# Side-chain substitutions in a nanobody against a DNA methylase

The target is a DNA methylase, possibly a single domain of it: MLFVSNGFTNSHNPSMGGGQRETRWLTPREIVEPLGVFDLDPAGAPGHRLATLTFMPENGLDGLEETWAGRVWLNPPYGKELVPFMAKMAEHDYGTALVFARTETEWFRNYVWGAATALLFLTSRLHFLHPDGTPAKHNAGAPSVLVAYGREDAQMLAESGLDGFYVRIRE

The starting nanobody, numbered sequentially like the target, was: QVQLQESGGGLVQAGGSLRLSCAVSGIILRKFAMYWYRQAPGKQRELVAIIGTTGIPQYADSAKGRFTISRDNTKNTVYLQMDNLKPEDTAVYYCNAFKKSERYWGQGTQVTVSS

In silico complex, binder last:
């Protein structure tokens, strides 16, 4: 079970009423809480507040177009918006992202290996939440990695107590 | 020419209320996310409230429960109702409109809260 949105297998593509395709998977709070307080979630969902401010289509704030400020938590929607969100996160360079460990892709090379300060490779597959907040029936189809941008976030990630392998890749 | 004009500031005693208005011309307000910021003397400008294009508001922690942002797209005007004002709310308040690469600022209105 390798991926969610790149077209090989479709193991975690939940349909939300009438065949809508949801690209947002909600992060369990226990992953985010040890990392401290975030100012902005630019790819959020209704009823799942992980930061002081949330950008989402439901509140008319486009996370790719709006200006980011403060410490960012990013769990990007997978699909065509993944790469733009990761590019913007790397450019912003202050916060933590949660992505699948697709280490071979061009975007991972450019915006994770090329820009991040530290990584934490989680040792367990995550059980993401549906947009309505209920747990997904199955765990994630691929390994997850937390990506810290900037020294503050790298330190928070190292000290988080989350089960994983911490790798510092730049100062 | 795009113009954002704040009004409604002034001197008020602690515990009082003020309603700020931001009259907007030269753009179609409905298409813009609208923000209120404030800047106290010697401090950095800080966000107070946001109201996106769908009309759902969000607030900084310092404003929650006391301030209410709203928009009237037919009057091209945004409001900030400020209740239970405290001396620490003393600042110049700025309205801001944002869409894509377009960002516009007003000149600000002074709010002074005396103890």
């Amino acid at each position: 079970m390798l991926f969610v949105s790149n077209g090989f297998t479709n193991s975690h593509n939940p349909s939300m009423g009438g065949g809508q395709r949801e690209t947002r998977w909600l992060t369990p709070r226990e992953i985010v809480e040890p990392l401290g307080v975030f100012d902005l979630d630019p790819a959020g969902a209704p009823g799942h507040r992980l930061a002081t401010l949330t950008f989402m289509p439901e509140n008319g704030l486009d996370g790719l177009e709006e200006t980011w400020a403060g410490r960012v938590w990013l769990n990007p929607p997978y699909g065509k918006e993944l790469v733009p969100f990761m590019a913007k996160m790397a450019e912003h360079d202050y916060g933590t992202a949660l992505v699948f460990a697709r280490t071979e892709t061009e975007w991972f090379r450019n915006y994770v290996w090329g820009a991040a300060t530290a990584l934490l490779f989680l040792t367990s597959r995550l059980h993401f939440l549906h947009p309505d907040g209920t747990p997904a029936k199955h765990n994630a189809g691929a390994p997850s990695v937390l990506v810290a941008y900037g020294r503050e976030d790298a330190q928070m990630l190292a000290e988080s107590g989350l089960d994983g392998f911490y790798v510092r890749i730049r100062e | 020419q795009v113009q954002l004009q704040e009004s409604g500031g002034g001197l008020v005693q602690a515990g009082g209320s003020l309603r700020l208005s931001c009259a907007v011309s030269g753009i179609i307000l409905r298409k813009f996310a609208m923000y209120w910021y404030r800047q106290a003397p010697g401090k950095q400008r800080e966000l107070v409230a946001i109201i996106g294009t769908t009309g759902i508001p969000q607030y900084a922690d310092s404003a929650k429960g006391r301030f209410t942002i709203s928009r009237d797209n037919t009057k091209n005007t945004v409001y900030l109702q400020m209740d239970n004002l405290k001396p620490e709310d003393t600042a110049v308040y700025y309205c801001n409109a944002f869409k894509k690469s377009e960002r516009y600022w007003g000149q600000g209105t002074q709010v002074t809260v005396s103890s």

Every structure and effect on binding described here was computed rather than measured.

## 1. Position 58

With glutamine 58 changed to aspartate, the binder was predicted to rank far below its parent, the starting design. Gln58, in CDR2, had hydrogen-bonded to the backbone of target Thr54. Aspartate is shorter and charged, and may have been unable to keep that bond in this setting. No reliable binding pose emerged.

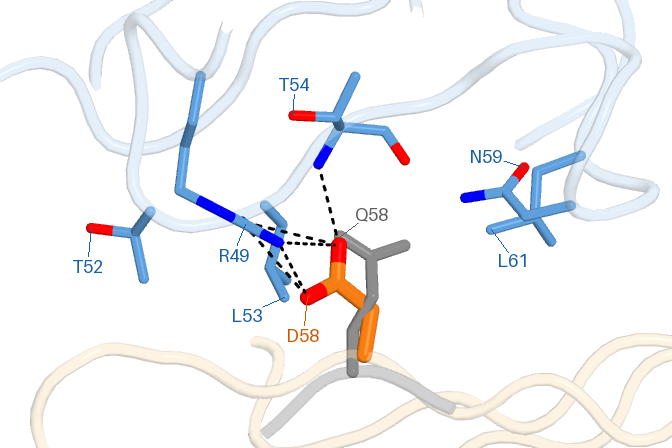
Glutamine 58 to aspartate, with the old side chain in gray, the new one in orange and target residues including Arg49 and Thr54 in blue. In every panel, a dashed line is a polar contact in that particular model; the description keeps to bonds found in a majority of the models.

## 2. Position 52

Benchmarked against the parent, the glycine 52 to serine variant ranked far lower for predicted binding. Gly52, in CDR2, had only grazed target Asn59, Gly60 and Leu61, and the variant could not be placed with confidence. Glycine takes little room and permits unusual backbone angles, either of which may have mattered here.

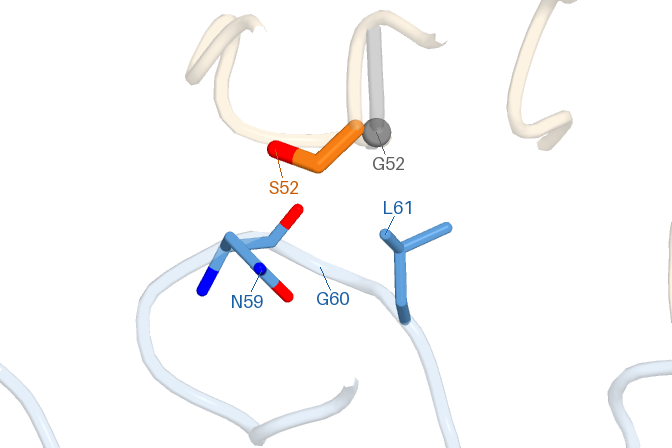
Glycine 52 to serine, laid onto the parent's pose beside target Asn59, Gly60 and Leu61.

## 3. Position 56

When isoleucine 56 was changed to serine, the predicted interaction weakened sharply. Ile56, in CDR2, had rested against target Asn59. The small, polar serine probably offered too little surface to replace it in this arrangement, and the modelled complex became uncertain.

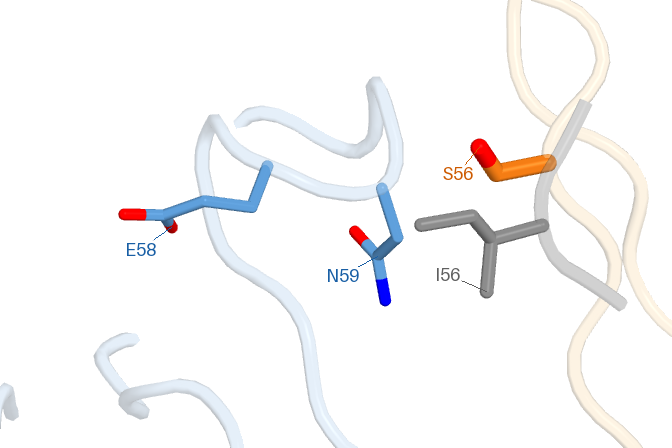
Isoleucine 56 to serine, near target Glu58 and Asn59.

## 4. Positions 56, 98 and 100

With isoleucine 56 to threonine, phenylalanine 98 to lysine and lysine 100 to tyrosine, predicted affinity fell steeply. Besides the contact of Ile56 with target Asn59, these substitutions altered CDR3, where Phe98 had lain against target Glu65 and Glu66, and Lys100 against Glu65. No dependable pose remained, and the loss could not be assigned to any one substitution.

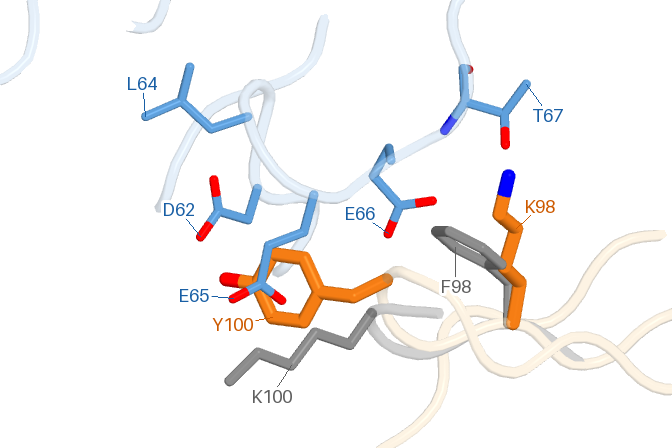
Lysine 100 to tyrosine and phenylalanine 98 to lysine, laid onto the parent's pose near target Glu65, Glu66 and Thr67.

## 5. Position 100

Introducing lysine 100 to aspartate brought a large decline in predicted binding. The swap put a negative charge where a positive one had sat against target Glu65. Repulsion between the acids could explain why the variant found no convincing pose.

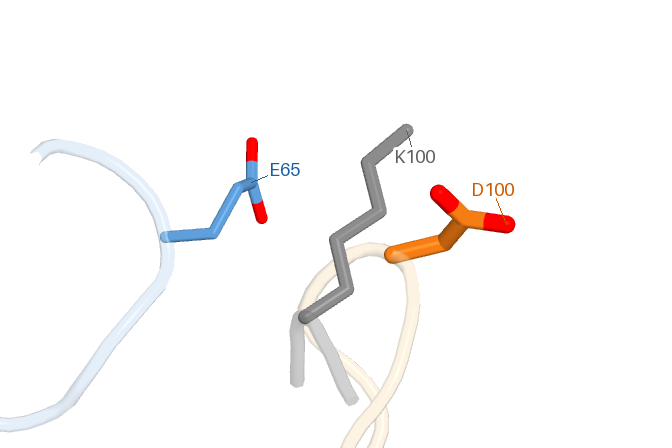
Lysine 100 to aspartate, beside target Glu65.

## 6. Positions 50, 52 and 98

Once isoleucine 50 to arginine, glycine 52 to isoleucine and phenylalanine 98 to tyrosine were made, the predicted interaction was severely undermined. Ile50, in CDR2, had packed against target Leu53 and Leu61, a greasy patch ill suited to a charge. Position 52 also gained bulk, and the ring beside target Glu65 and Glu66 gained a hydroxyl. With the pose unresolved, their separate effects stayed unknown.

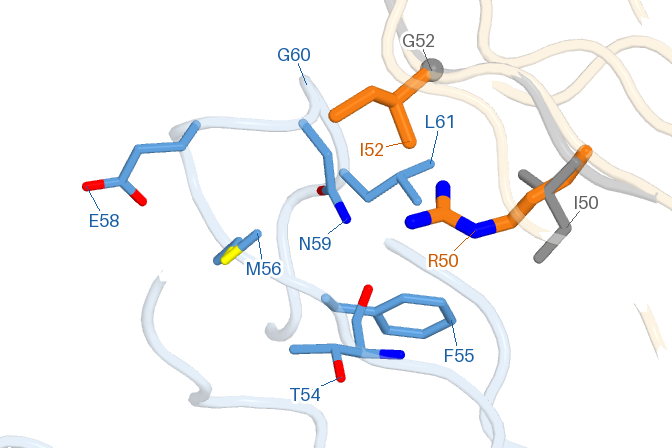
Isoleucine 50 to arginine and glycine 52 to isoleucine, laid onto the parent's pose near target Phe55, Gly60 and Leu61.

## 7. Position 53

With threonine 53 changed to asparagine, the binder was expected to rank well below the parent. Thr53, in CDR2, had hydrogen-bonded to the backbone of target Gly60. Asparagine can also donate hydrogen bonds, but its different reach and shape may not have fitted. Its placement on the target was unreliable.

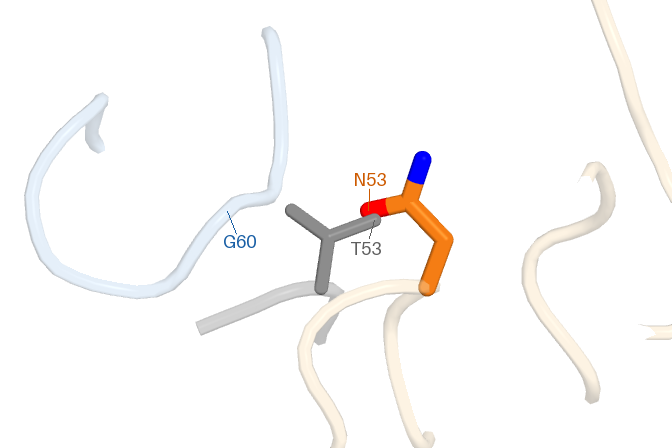
Threonine 53 to asparagine, beside target Gly60.

## 8. Positions 56, 57 and 58

Compared with the parent, the variant combining isoleucine 56 to serine, proline 57 to serine and glutamine 58 to aspartate ranked far higher for predicted binding. It became the new parent.

The binder shifted on the target. Where Ile56 had leaned on target Asn59, Ser56 hydrogen-bonded to the Gly60 backbone and packed against Gly60 and Leu61. Ser57 brushed target Leu61, whereas the proline had made no lasting contact. Asp58 kept the bond to the target's Thr54 backbone, while adding a salt bridge to Arg49 and packing against Leu53.

In CDR1, Tyr35 traded its hydrogen bond to target Glu66 for one to the Thr67 backbone, and settled against Leu53 and Ala69. Binder Thr53 and Thr54 lost their bonds to the backbones of target Gly60 and Glu58, respectively.

Ser56 and Asp58 had each fared very poorly alone, so their value depended on context. Removing the rigid proline may have let the loop position them, but that substitution was never tested by itself.

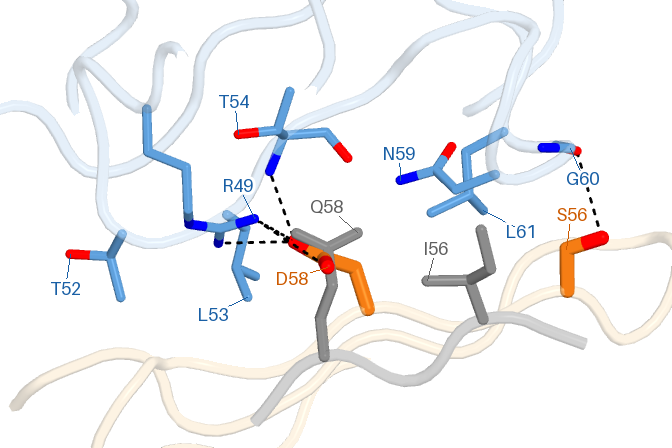
Glutamine 58 to aspartate and isoleucine 56 to serine, with target residues including Arg49, Leu53, Thr54, Gly60 and Leu61.

## 9. Positions 56, 58 and 100

When serine 56 to threonine, aspartate 58 to tryptophan and lysine 100 to arginine were applied, modelled binding weakened drastically. Tryptophan could not reproduce the salt bridge to target Arg49, and threonine added a methyl group beside target Gly60 and Leu61. Lys100 had by then moved to target Glu91 and His92, hydrogen-bonding to the former's backbone. Any of the changes could have contributed to the lack of a credible pose.

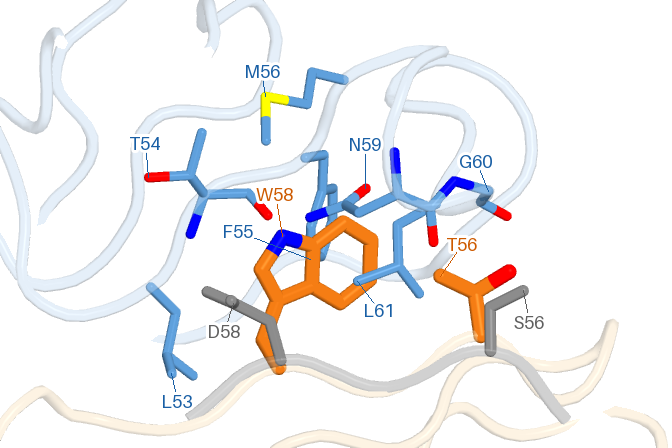
Aspartate 58 to tryptophan and serine 56 to threonine, laid onto the parent's pose near target Leu53, Thr54, Gly60 and Leu61.

## 10. Position 53

With threonine 53 changed to proline, computed affinity dropped sharply. In the shifted parent, Thr53 lay against target Glu66 and hydrogen-bonded to it through both backbone and side chain. Proline has neither a backbone NH nor a hydroxyl, which plausibly explains why no clear pose was found.

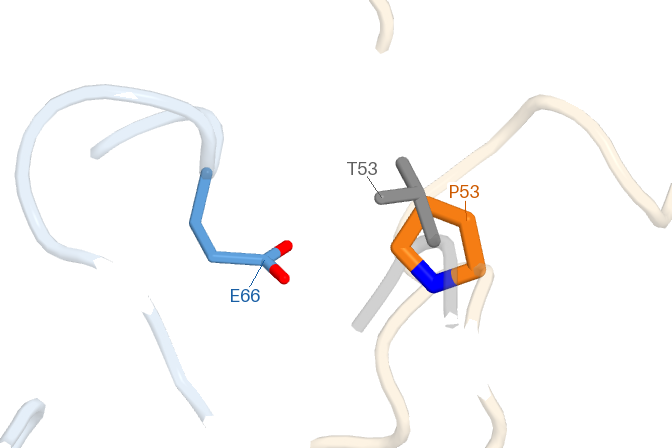
Threonine 53 to proline, beside target Glu66.

## 11. Position 29

Introducing leucine 29 to phenylalanine gave an improvement in predicted binding, and the substitution was carried into the parent. Neither side chain at this CDR1 position touched the target consistently, so the contacts did not explain the gain. The larger ring may have helped support the loop.

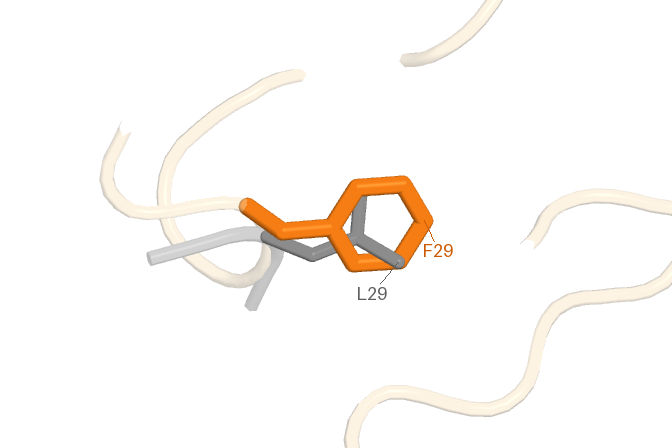
Leucine 29 to phenylalanine, with no target residue close enough to be drawn.

## 12. Positions 59, 97 and 99

Once tyrosine 59 to histidine, alanine 97 to proline and lysine 99 to methionine were made, the modelled interaction was weakened. The backbone of Tyr59, in CDR2, had hydrogen-bonded to target Arg49, which His59 merely skimmed. Position 97, in CDR3, stayed in light contact with target Thr67.

Lys99 had formed a salt bridge with target Glu91, bonded to its backbone and rested on His92. The uncharged methionine lay against target Thr67 and Trp68 instead. The lost polar contacts offered a likely explanation, although no substitution was isolated.

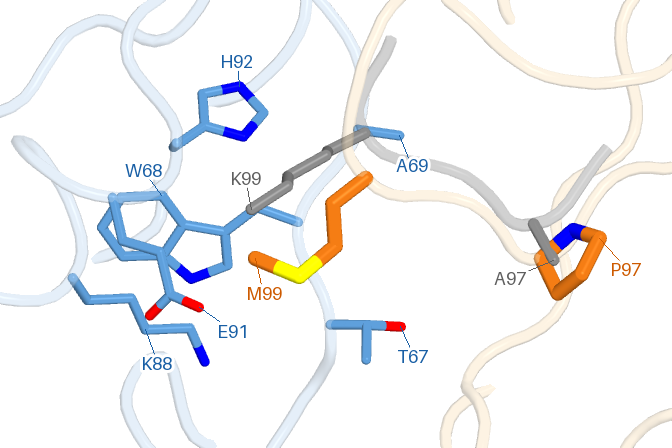
Lysine 99 to methionine and alanine 97 to proline, near target Thr67, Trp68, Glu91 and His92.

## 13. Position 57

With serine 57 changed to aspartate, the binder was predicted to rank far below the parent. Both residues made only glancing contact with target Asn59 and Leu61, leaving the loss unexplained by contacts. A further negative charge beside binder Asp58 may have unsettled the loop.

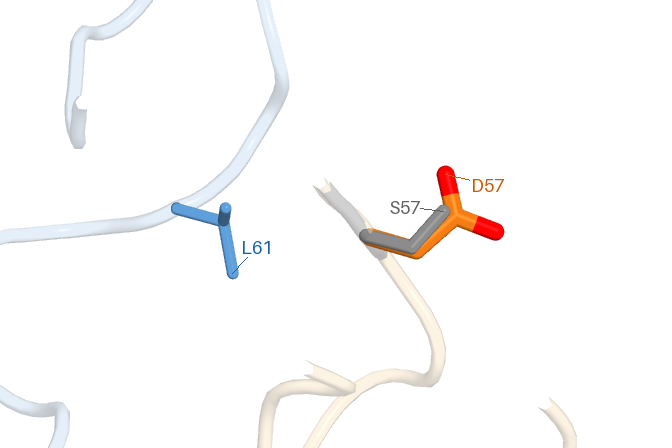
Serine 57 to aspartate, beside target Leu61.

## 14. Position 98

Set against the parent, the phenylalanine 98 to valine variant ranked lower for predicted binding. The ring had only lightly touched target Trp68 and Ala69. Valine packed against target Thr67, to which the backbone of binder Lys100 gained a hydrogen bond.

However, the bonds from binder Ala33 to target Thr67 and from Tyr35 to the target's Ala69 backbone disappeared, as did the packing of Thr53 on target Glu66. The ring may have been holding its neighbors in place.

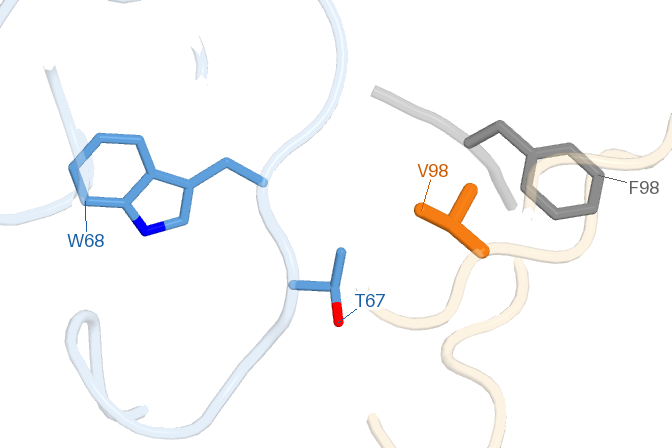
Phenylalanine 98 to valine, near target Thr67 and Trp68.

## 15. Position 56

When serine 56 was changed to arginine, predicted binding weakened greatly. Arginine still lay against target Gly60 and Leu61 but lacked serine's bond to the Gly60 backbone. Binder Ala33 and Tyr35 also lost their bonds to target Thr67 and Ala69, respectively, suggesting that the long side chain disturbed the wider fit.

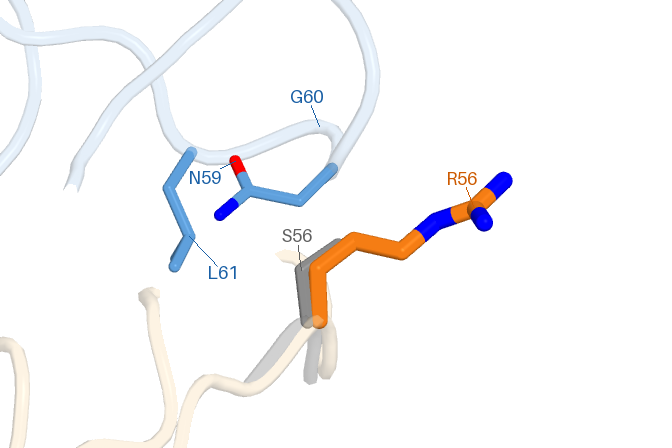
Serine 56 to arginine, near target Asn59, Gly60 and Leu61.

## 16. Position 52

With glycine 52 changed to alanine, predicted affinity fell heavily. Gly52 had just brushed target Leu61 and Glu66, yet adding a methyl group left no trustworthy pose. Together with the serine and isoleucine variants, this suggested a need for glycine's small size or backbone freedom.

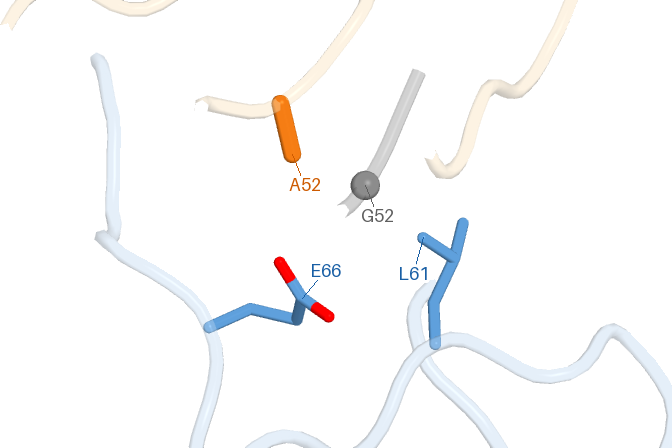
Glycine 52 to alanine, near target Leu61 and Glu66.

## The resulting design

The best design was variant 11, which carried leucine 29 to phenylalanine, isoleucine 56 to serine, proline 57 to serine and glutamine 58 to aspartate. It ranked far above the start for predicted binding, with a confidently modelled interface.

Its sequence was: QVQLQESGGGLVQAGGSLRLSCAVSGIIFRKFAMYWYRQAPGKQRELVAIIGTTGSSDYADSAKGRFTISRDNTKNTVYLQMDNLKPEDTAVYYCNAFKKSERYWGQGTQVTVSS

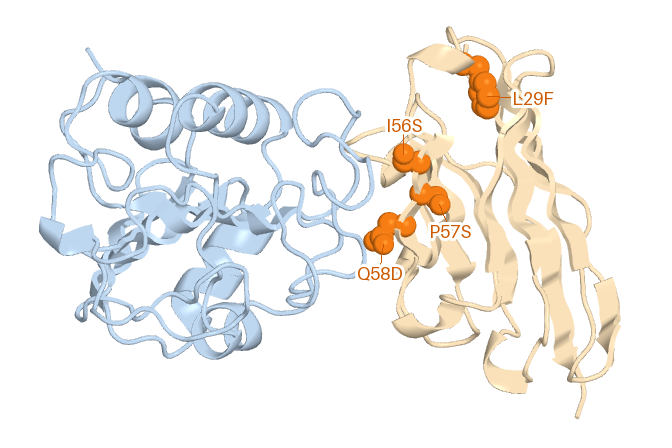
The final complex, with the target in pale blue, the binder in pale orange and the side chains that differ from the start as orange spheres.

## What the predictions favor

The predictions favored a binder that covered the target's hydrophobic loop residues and surrounded them with polar contacts. Binder Ile50 packed against target Leu53, Phe55 and Leu61, and framework Leu47 against Leu53 and Asp39. Tyr35 supplied a ring for target Leu53 and Ala69 while hydrogen-bonding to the Thr67 and Ala69 backbones, and the backbone of binder Ala33 also bonded to Thr67.

In CDR2, the preferred residues were glycine at 52, threonine at 53 to bond with target Glu66, and Ser56, Ser57 and Asp58 as a set. Ser56 gave target Gly60 a compact hydrogen-bond partner. Target Arg49 paired with the acidic binder residues Asp58 and Asp61 and with the Tyr59 backbone, despite the like charge of binder Lys64 nearby. In CDR3, Lys99 supplied a positive charge for target Glu91. Phenylalanine was preferred at 29 and 98, perhaps as structural support.

The predictions argued against adding a side chain at 52, asparagine or proline at 53, arginine at 56, aspartate at 57 and valine at 98, and against aspartate at 100 in the starting pose. They also argued against judging the substitutions at 56 and 58 singly, since both were favored only together and alongside Ser57.